Designing a minibinder against a transglycosylase

The target is a transglycosylase from Alphaproteobacteria.

Target sequence: MGKVLAACIFMAAQTYGLPPAVLLGIYQIEAGRVGQEVGPNRNGSYDLGPMQINTIWVPELAAQWGVSAGTARHWLRDDPCTNVGVAAWILRTHLDETNDLSRAIAQYHSRTPHIGNGYKYRVIASMKKHGLVKTTR

Starting binder: MTNEEKFEKFFEQIEKDFPEEFKLFVDILENGNFSVDLDGEQSEESKELEKQINELIEKWEKKLGKKYDFFKP

The two are predicted to dock like this:
């Protein structure tokens, strides 16, 4: 993980009041690259950049940023700090809705419970493997 | 100039101006034990490491000018 991406993860965690370990865990599972575009998904969407942000968020981000959808998509795909910041914002949104970090991780991937829970378990398993979760000793 | 390029120039200047702080920053990023429990609570070590990182970045942003908008190019 590059120094720039790492710094953006910690600053996004501070900005949105999230544990840095969780954003690191999501990054480890998503494992995207700056400029990467993966898709199309079954609904025609794409996943963009280091945190694999789904393009379903583009219209809302474009409105918030006051730019075109094409510009918002470009920023998400090609700018690592923009990408990570949006990932943190998405996770915070789900955490605010659920008041449950585990459910928020699931919903980051999918609001469909069985799909989101599968993702959550992969994230948590990877985090345990990398020392990002300290459960029972 | 991309945010990645802004960050690279920023950290190049930090390494020049604050070499010992930059070494600490890199060590924390590469070797720090960041962790949460299953309820989402960070360990005390994780909280302290995050505090150190954030304090370094805040100091450096003040020295080199007001903070970049890291989330919007």
């Amino acid at each position: 993980m590059g120094k720039v991406l790492a710094a953006c993860i910690f600053m996004a965690a501070q900005t949105y009041g999230l544990p840095p370990a969780v954003l690191l865990g999501i990054y480890q599972i998503e494992a995207g690259r700056v400029g990467q575009e993966v898709g199309p998904n079954r609904n025609g969407s794409y996943d963009l950049g280091p945190m694999q942000i789904n393009t379903i968020w583009v219209p809302e981000l474009a409105a918030q940023w006051g730019v075109s959808a094409g510009t918002a998509r470009h920023w998400l795909r090609d700018d690592p700090c923009t990408n990570v910041g949006v990932a943190a914002w998405i996770l915070r949104t789900h955490l605010d809705e659920t008041n449950d970090l585990s459910r928020a991780i699931a919903q980051y991937h999918s609001r469909t419970p069985h799909i989101g829970n599968g993702y959550k378990y992969r994230v948590i398993a990877s985090m345990k493997k990398h020392g990002l979760v300290k459960t029972t000793r | 100039m991309t945010n990645e390029e802004k960050f690279e120039k920023f950290f190049e200047q930090i390494e020049k101006d604050f070499p010992e702080e930059f070494k600490l920053f890199v060590d924390i990023l590469e070797n720090g034990n960041f962790s949460v429990d299953l309820d989402g609570e960070q360990s005390e070590e994780s909280k302290e490491l995050e505090k150190q990182i954030n304090e370094l970045i805040e100091k450096w942003e003040k020295k080199l000018g007001k903070k970049y908008d890291f989330f919007k190019p």

Every structure and outcome here is a computer prediction, untested by experiment.

Problem: How does predicted binding shift, if at all, with the binder mutant F7Y/V26I/E50Y/K72E?

Solution: It shifts downward, so the starting binder remains the reference, the best design so far and the basis for the next mutant. Binder F7 originally nestles against target V4, C8, M11 and C81. The mutant cannot be placed reliably, and no single mutation can be blamed.

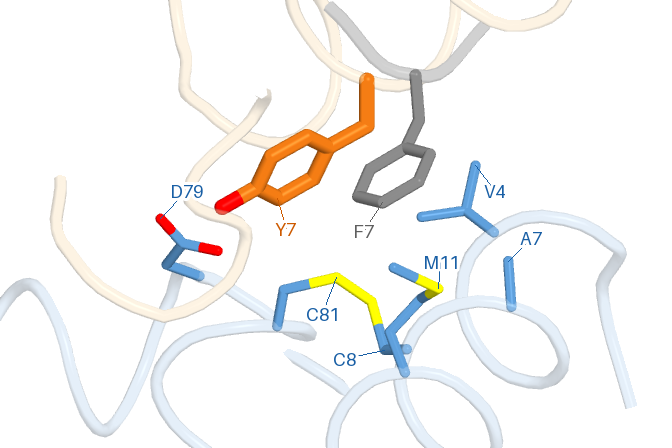
F7Y near target V4, C8, M11 and C81, with the old side chain gray, the new one orange and target residues blue. Only one of the repeated predictions is pictured each time, with dashes for its possible hydrogen bonds; the description keeps to bonds found in a majority of the models.

Problem: Rate E50I/F70Y for predicted binding: helps, hurts, or neutral?

Solution: It helps, and becomes the reference. Binder position 50, in helix 3, still meets target P20, and loop position 70 still meets target M11. Binder F25 and L29 gain contact with target A7. Isoleucine plausibly suits the nonpolar proline ring better than glutamate does, though neither mutation is tested alone.

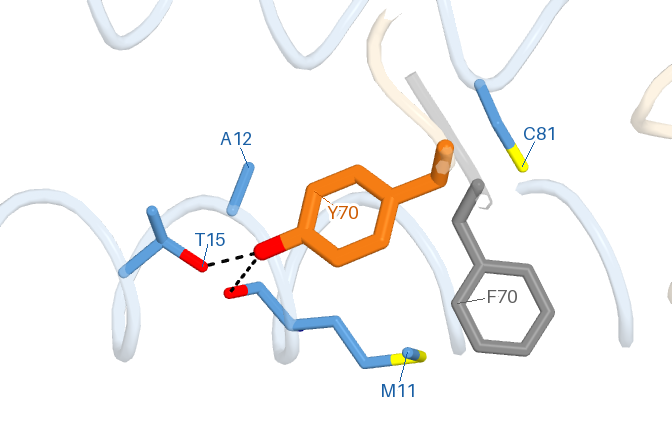
F70Y beside target M11, A12, T15 and C81.

Problem: Would V36T/S43T help or hurt the modelled interaction?

Solution: It would hurt. Both loop positions keep their contacts, including backbone hydrogen bonds from binder position 36 to target L132 and K134, but binder S35 slips off target L132 and V133. Threonine's hydroxyl may be poorly suited to the nonpolar target P19 and A21.

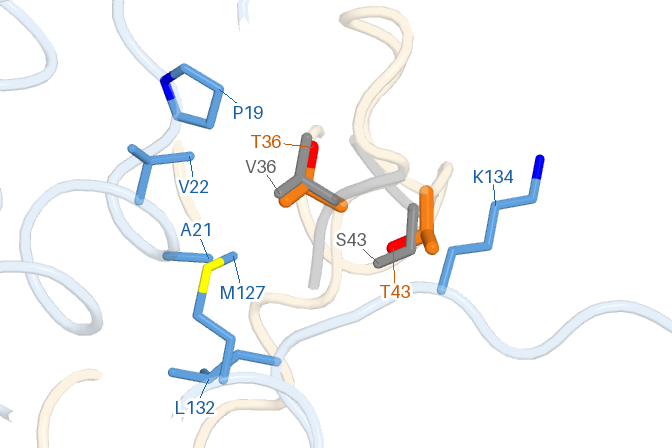
V36T/S43T with target P19, A21, L132 and K134.

Problem: Does I50V shift predicted binding?

Solution: Not appreciably, and the reference keeps I50. Valine rests against target P20 as isoleucine does, suggesting that either branched, nonpolar side chain covers this spot.

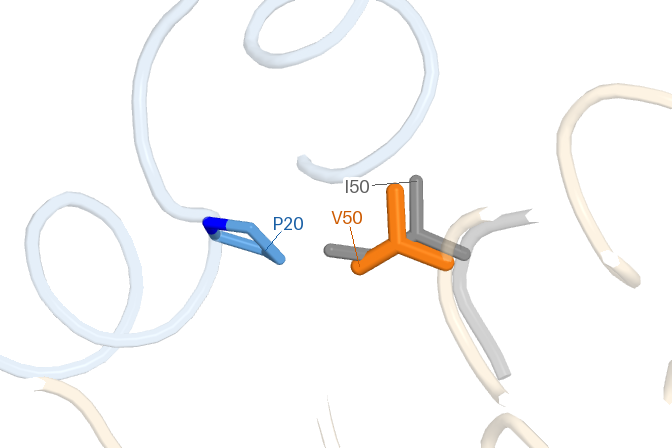
I50V next to target P20.

Problem: Is F11M/Q42H predicted to be helpful, harmful, or neutral?

Solution: Very harmful. In the reference, binder F11 in helix 1 touches target A7, and binder Q42 in the long loop touches target P19. The mutant has no dependable placement, so contacts cannot explain the drop.

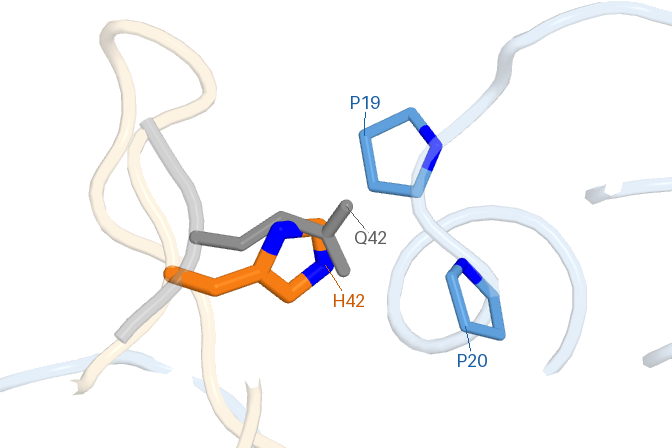
Q42H near target P19 and P20.

Problem: Would F7A/L29Q help or hurt in the prediction?

Solution: It would hurt badly, leaving the binder's position uncertain. Binder F7 covers target V4, C8, M11 and C81 in the reference, while L29, in binder helix 2, covers target A6, A7 and F10. Shrinking one and making the other polar probably strips away hydrophobic contact.

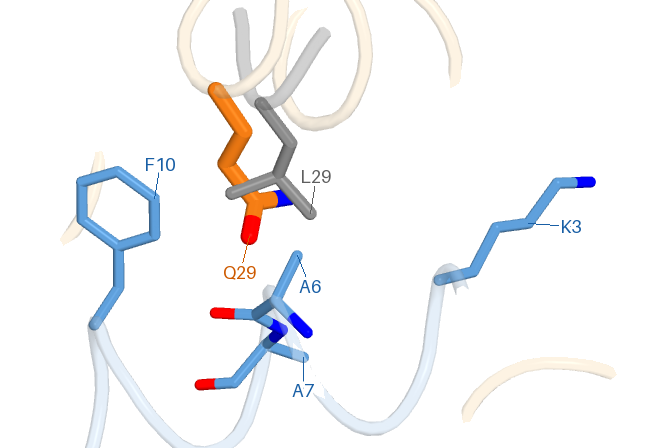
L29Q with target K3, A6, A7 and F10.

Problem: Which way, if either, does computed binding move with E8N/V36F?

Solution: Sharply downward, with no trustworthy complex. Binder E8 only grazes target V4 in the reference, whereas binder V36 lies against target P19 and A21. A bulky ring might disrupt the backbone pairing there, although E8N could also contribute.

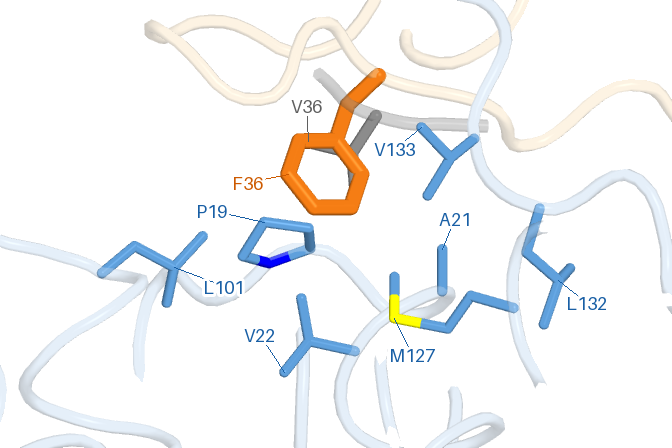
V36F among target P19, A21, V22, M127 and V133.

Problem: Rate Y70D/F71M in the model: helps, hurts, or neutral?

Solution: It hurts. In the binder's tail, position 70 trades contact with target M11 for a hydrogen bond to target T15, and position 71 leaves target Y16 while reaching V86 and W89. Binder F25 and L29 also lose target A7. The new contacts apparently cannot make up for the aromatic rings.

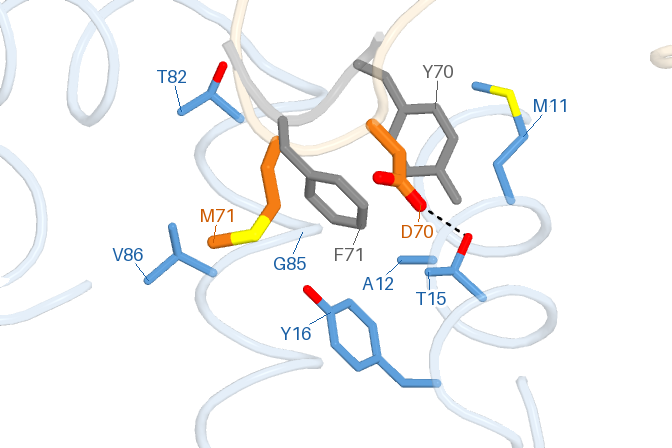
Y70D/F71M with target M11, T15, Y16, G85 and V86.

Problem: Should we expect L29F/K72R to help or hurt the interaction?

Solution: Expect it to hurt. In the reference, binder L29 fits against target A6, A7 and F10, and binder K72 lies along target W65 and W75. Phenylalanine may crowd the target helix, but without a reliable model of the complex this is conjecture.

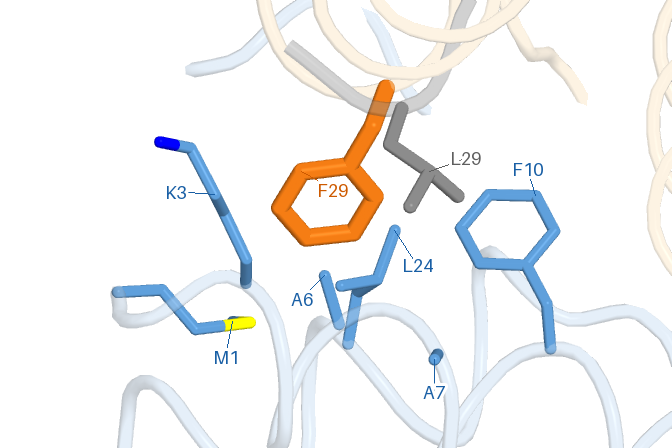
L29F beside target A6, A7 and F10.

Problem: How does predicted binding shift, if at all, with N3P/F22Y?

Solution: It shifts upward, and both mutations carry forward. Binder P3 stays against target D79 but gives up asparagine's hydrogen bonds, while binder E4 gains a backbone hydrogen bond with that aspartate. Binder position 22 skims target K3 before and after. Proline may steady the start of helix 1, though the credit cannot be divided.

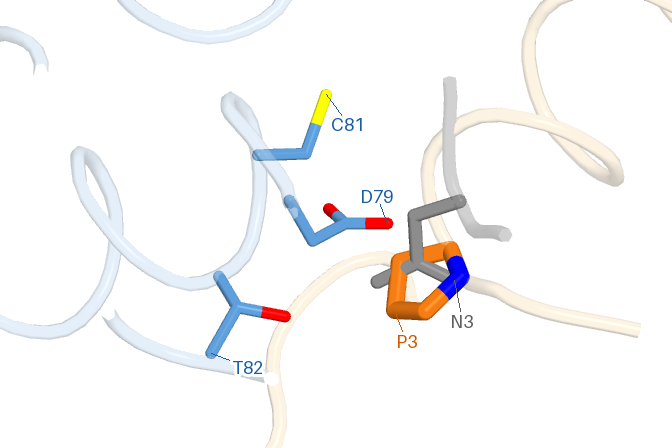
N3P near target D79, C81 and T82.

Problem: How does Y22W rate in the prediction: helpful, harmful, or neutral?

Solution: Harmful. Binder Y22, in helix 2, brushes target K3, whereas tryptophan finds no lasting partner on the target. The larger ring may fit this edge less well.

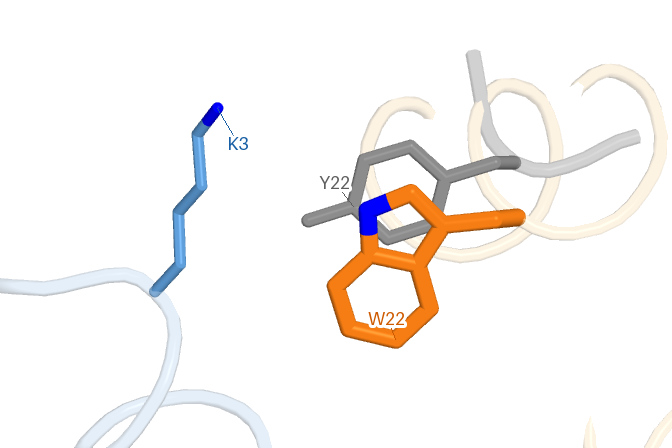
Y22W and target K3.

Problem: Would F34W help or hurt the computed interaction?

Solution: It would hurt, so the reference stands. This binder loop residue extends its reach from target F10 to P20 and L24 as well, but binder S35 loses target V133 and binder V36 loses target A21. The bigger ring may gain its contacts at its neighbors' expense.

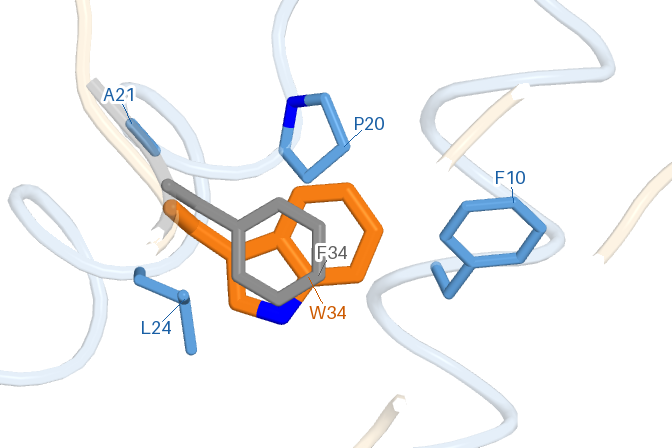
F34W with target F10, P20, A21 and L24.

Problem: Where does predicted binding go with E4Q/F34W/V36I/I53L?

Solution: Upward, giving a new reference. Binder Q4 removes a negative charge beside target D79, and binder W34 spreads over target F10, P20, A21 and L24. Binder I36 keeps the backbone pairing and newly reaches target V22, M127 and V133, while binder L53 gains target F10. Since F34W alone hurts, its companions presumably either accommodate it or outweigh its cost.

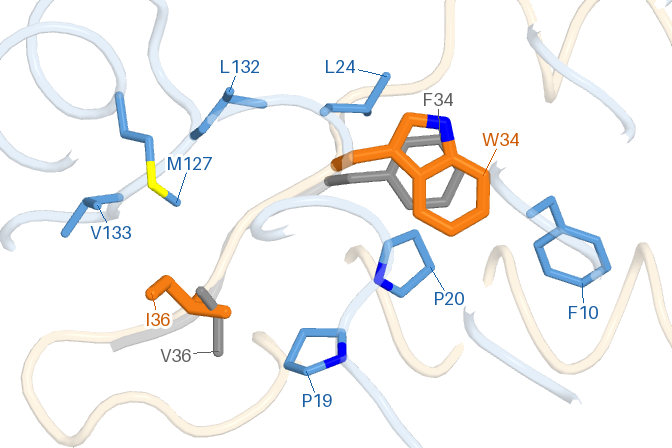
F34W/V36I among target F10, P19, P20, L24, M127 and V133.

Problem: Rate F7I for modelled binding: helps, hurts, or neutral?

Solution: It helps, and joins the reference. Phenylalanine touches target A7, C8 and C81, and isoleucine keeps only C81. However, binder P3 regains target D79, binder F11 regains target A7, and binder Y22 hydrogen-bonds to target K3. A more compact hydrophobic side chain may let the helices settle better.

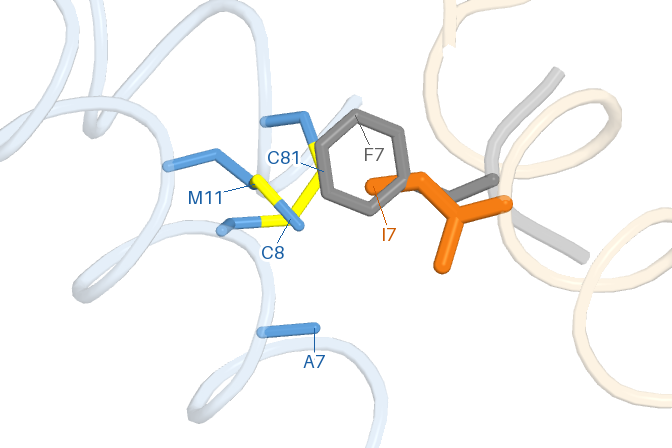
F7I beside target A7, C8, M11 and C81.

Problem: Would E45N/L53Y help or hurt predicted binding?

Solution: It would hurt greatly. In binder helix 3, position 45 loses a faint touch on target K134, while position 53 reaches beyond target F10 to M11 and Q14. Binder E30 loses its hydrogen bond to the target K3 backbone, and binder I36 loses target V22. Tyrosine may wedge the surfaces out of alignment.

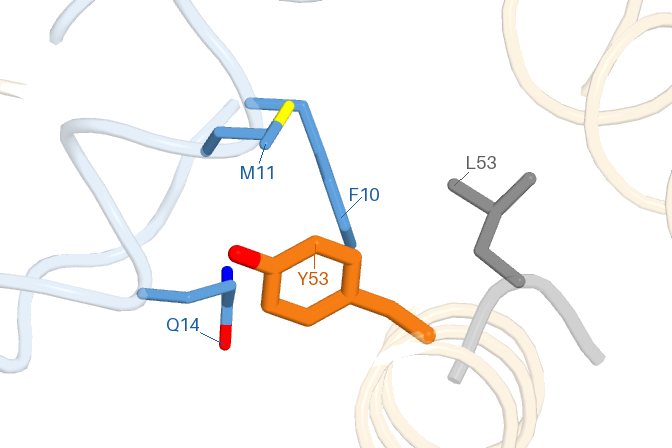
L53Y near target F10, M11 and Q14.

Problem: How does computed binding respond, if at all, to I50R/I57F?

Solution: It falls steeply. Binder R50 abandons target P20 for a hydrogen bond to the target L18 backbone. Binder F57 makes firmer contact with target M11, but binder L29 and E30 lose target A7 and K3, respectively. Lost nonpolar cover, added bulk, or both may be responsible.

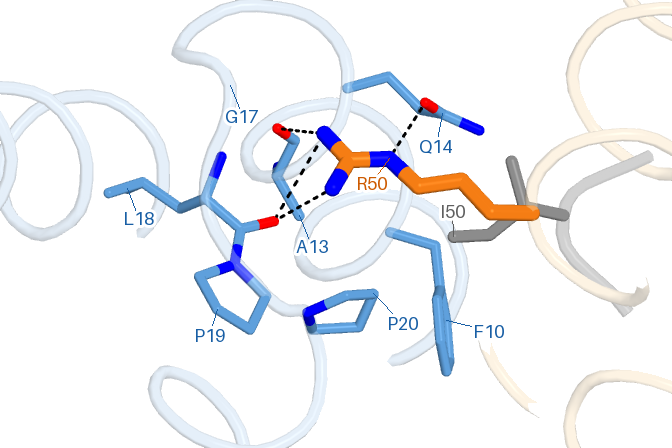
I50R with target Q14, L18, P19 and P20.

Problem: Is P3L/I7F expected to be helpful, harmful, or neutral?

Solution: Harmful. Binder L3 gains a backbone hydrogen bond with target D79 and touches target C81 and T82, and binder F7 adds target C8 and M11. These gains do not explain the decline, but it agrees with the earlier preference for isoleucine at position 7.

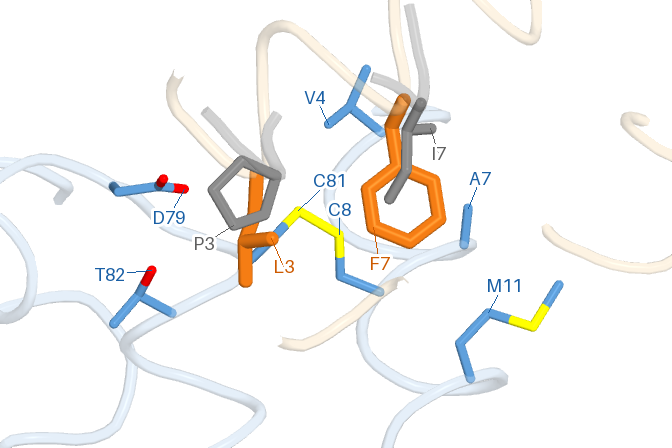
P3L/I7F near target C8, M11, D79, C81 and T82.

Problem: Would Q4M/L29Y/I50K/K72Q help or hurt the modelled interaction?

Solution: It would hurt severely. Binder M4 adds target V4 and C81, but binder positions 29, 50 and 72 lose target A7, P20 and T15, respectively. A ring at 29 and a charge at 50 echo earlier setbacks, although neither is isolated.

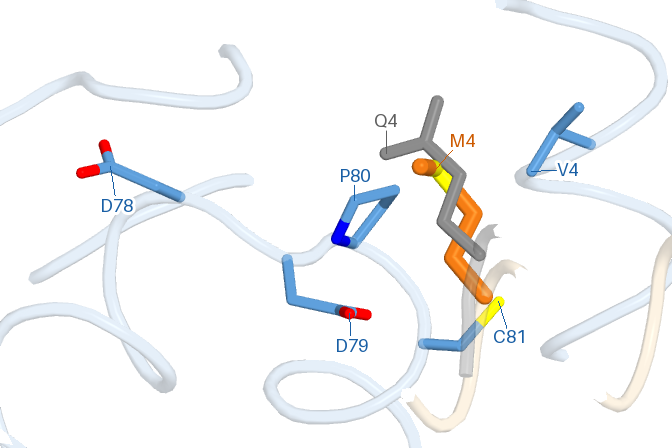
Q4M beside target V4, D79, P80 and C81.

Problem: How does predicted binding shift, if at all, with W34F/S43A?

Solution: It shifts far downward. Binder A43 retains contact with target K134, but binder F34 loses tryptophan's hold on target F10, P20 and L24, and only brushes A21, G131 and L132. This suggests that the loop now depends on tryptophan, though S43A may share the blame.

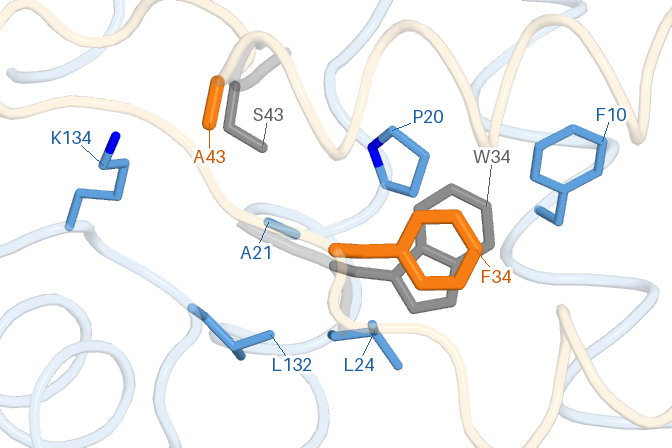
W34F/S43A with target F10, P20, A21, L24 and K134.

The best design overall is the reference established by F7I. It carries N3P/E4Q/F7I/F22Y/F34W/V36I/E50I/I53L/F70Y, is predicted to be far better than the starting binder, and has a confidently modelled interface.

Final binder: MTPQEKIEKFFEQIEKDFPEEYKLFVDILENGNWSIDLDGEQSEESKELIKQLNELIEKWEKKLGKKYDYFKP

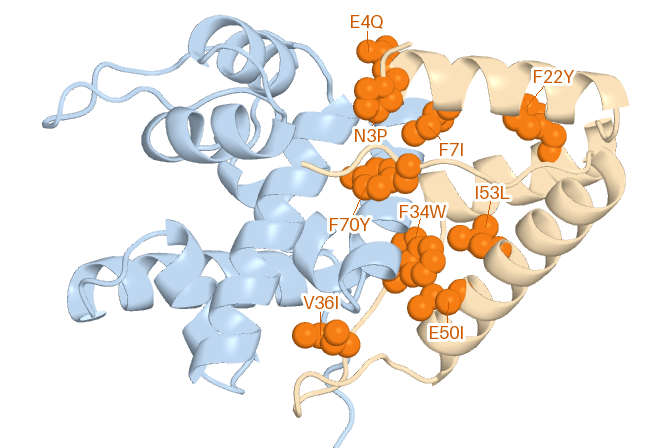
The whole final complex, with the target pale blue, the binder pale orange and side chains that differ from the start as orange spheres.

The predictions favor well-fitted hydrophobic cover around target A7, F10 and P20. On the binder, that means leucine at 29 and 53, isoleucine or valine at 50, and phenylalanine at 11. In the binder's long loop, they favor I36, whose backbone pairs with target L132 and K134, together with W34, which is favored only alongside its companion mutations.

Around this core, the favored binder places P3, an uncharged Q4 and a compact I7 against target D79, P80 and C81. Binder Y22 and E30 hydrogen-bond to target K3, binder N54 does so to target Q14, and an aromatic ring at binder position 70 covers target M11.

Judging mostly from combined mutations, the predictions disfavor charge at binder position 50, polar or aromatic replacements at 29 and 36, added rings at 53 and 57, tryptophan at 22, and loss of the rings at 70 and 71. They favor side chains sized to preserve their neighbors' contacts over ones that simply touch more of the target.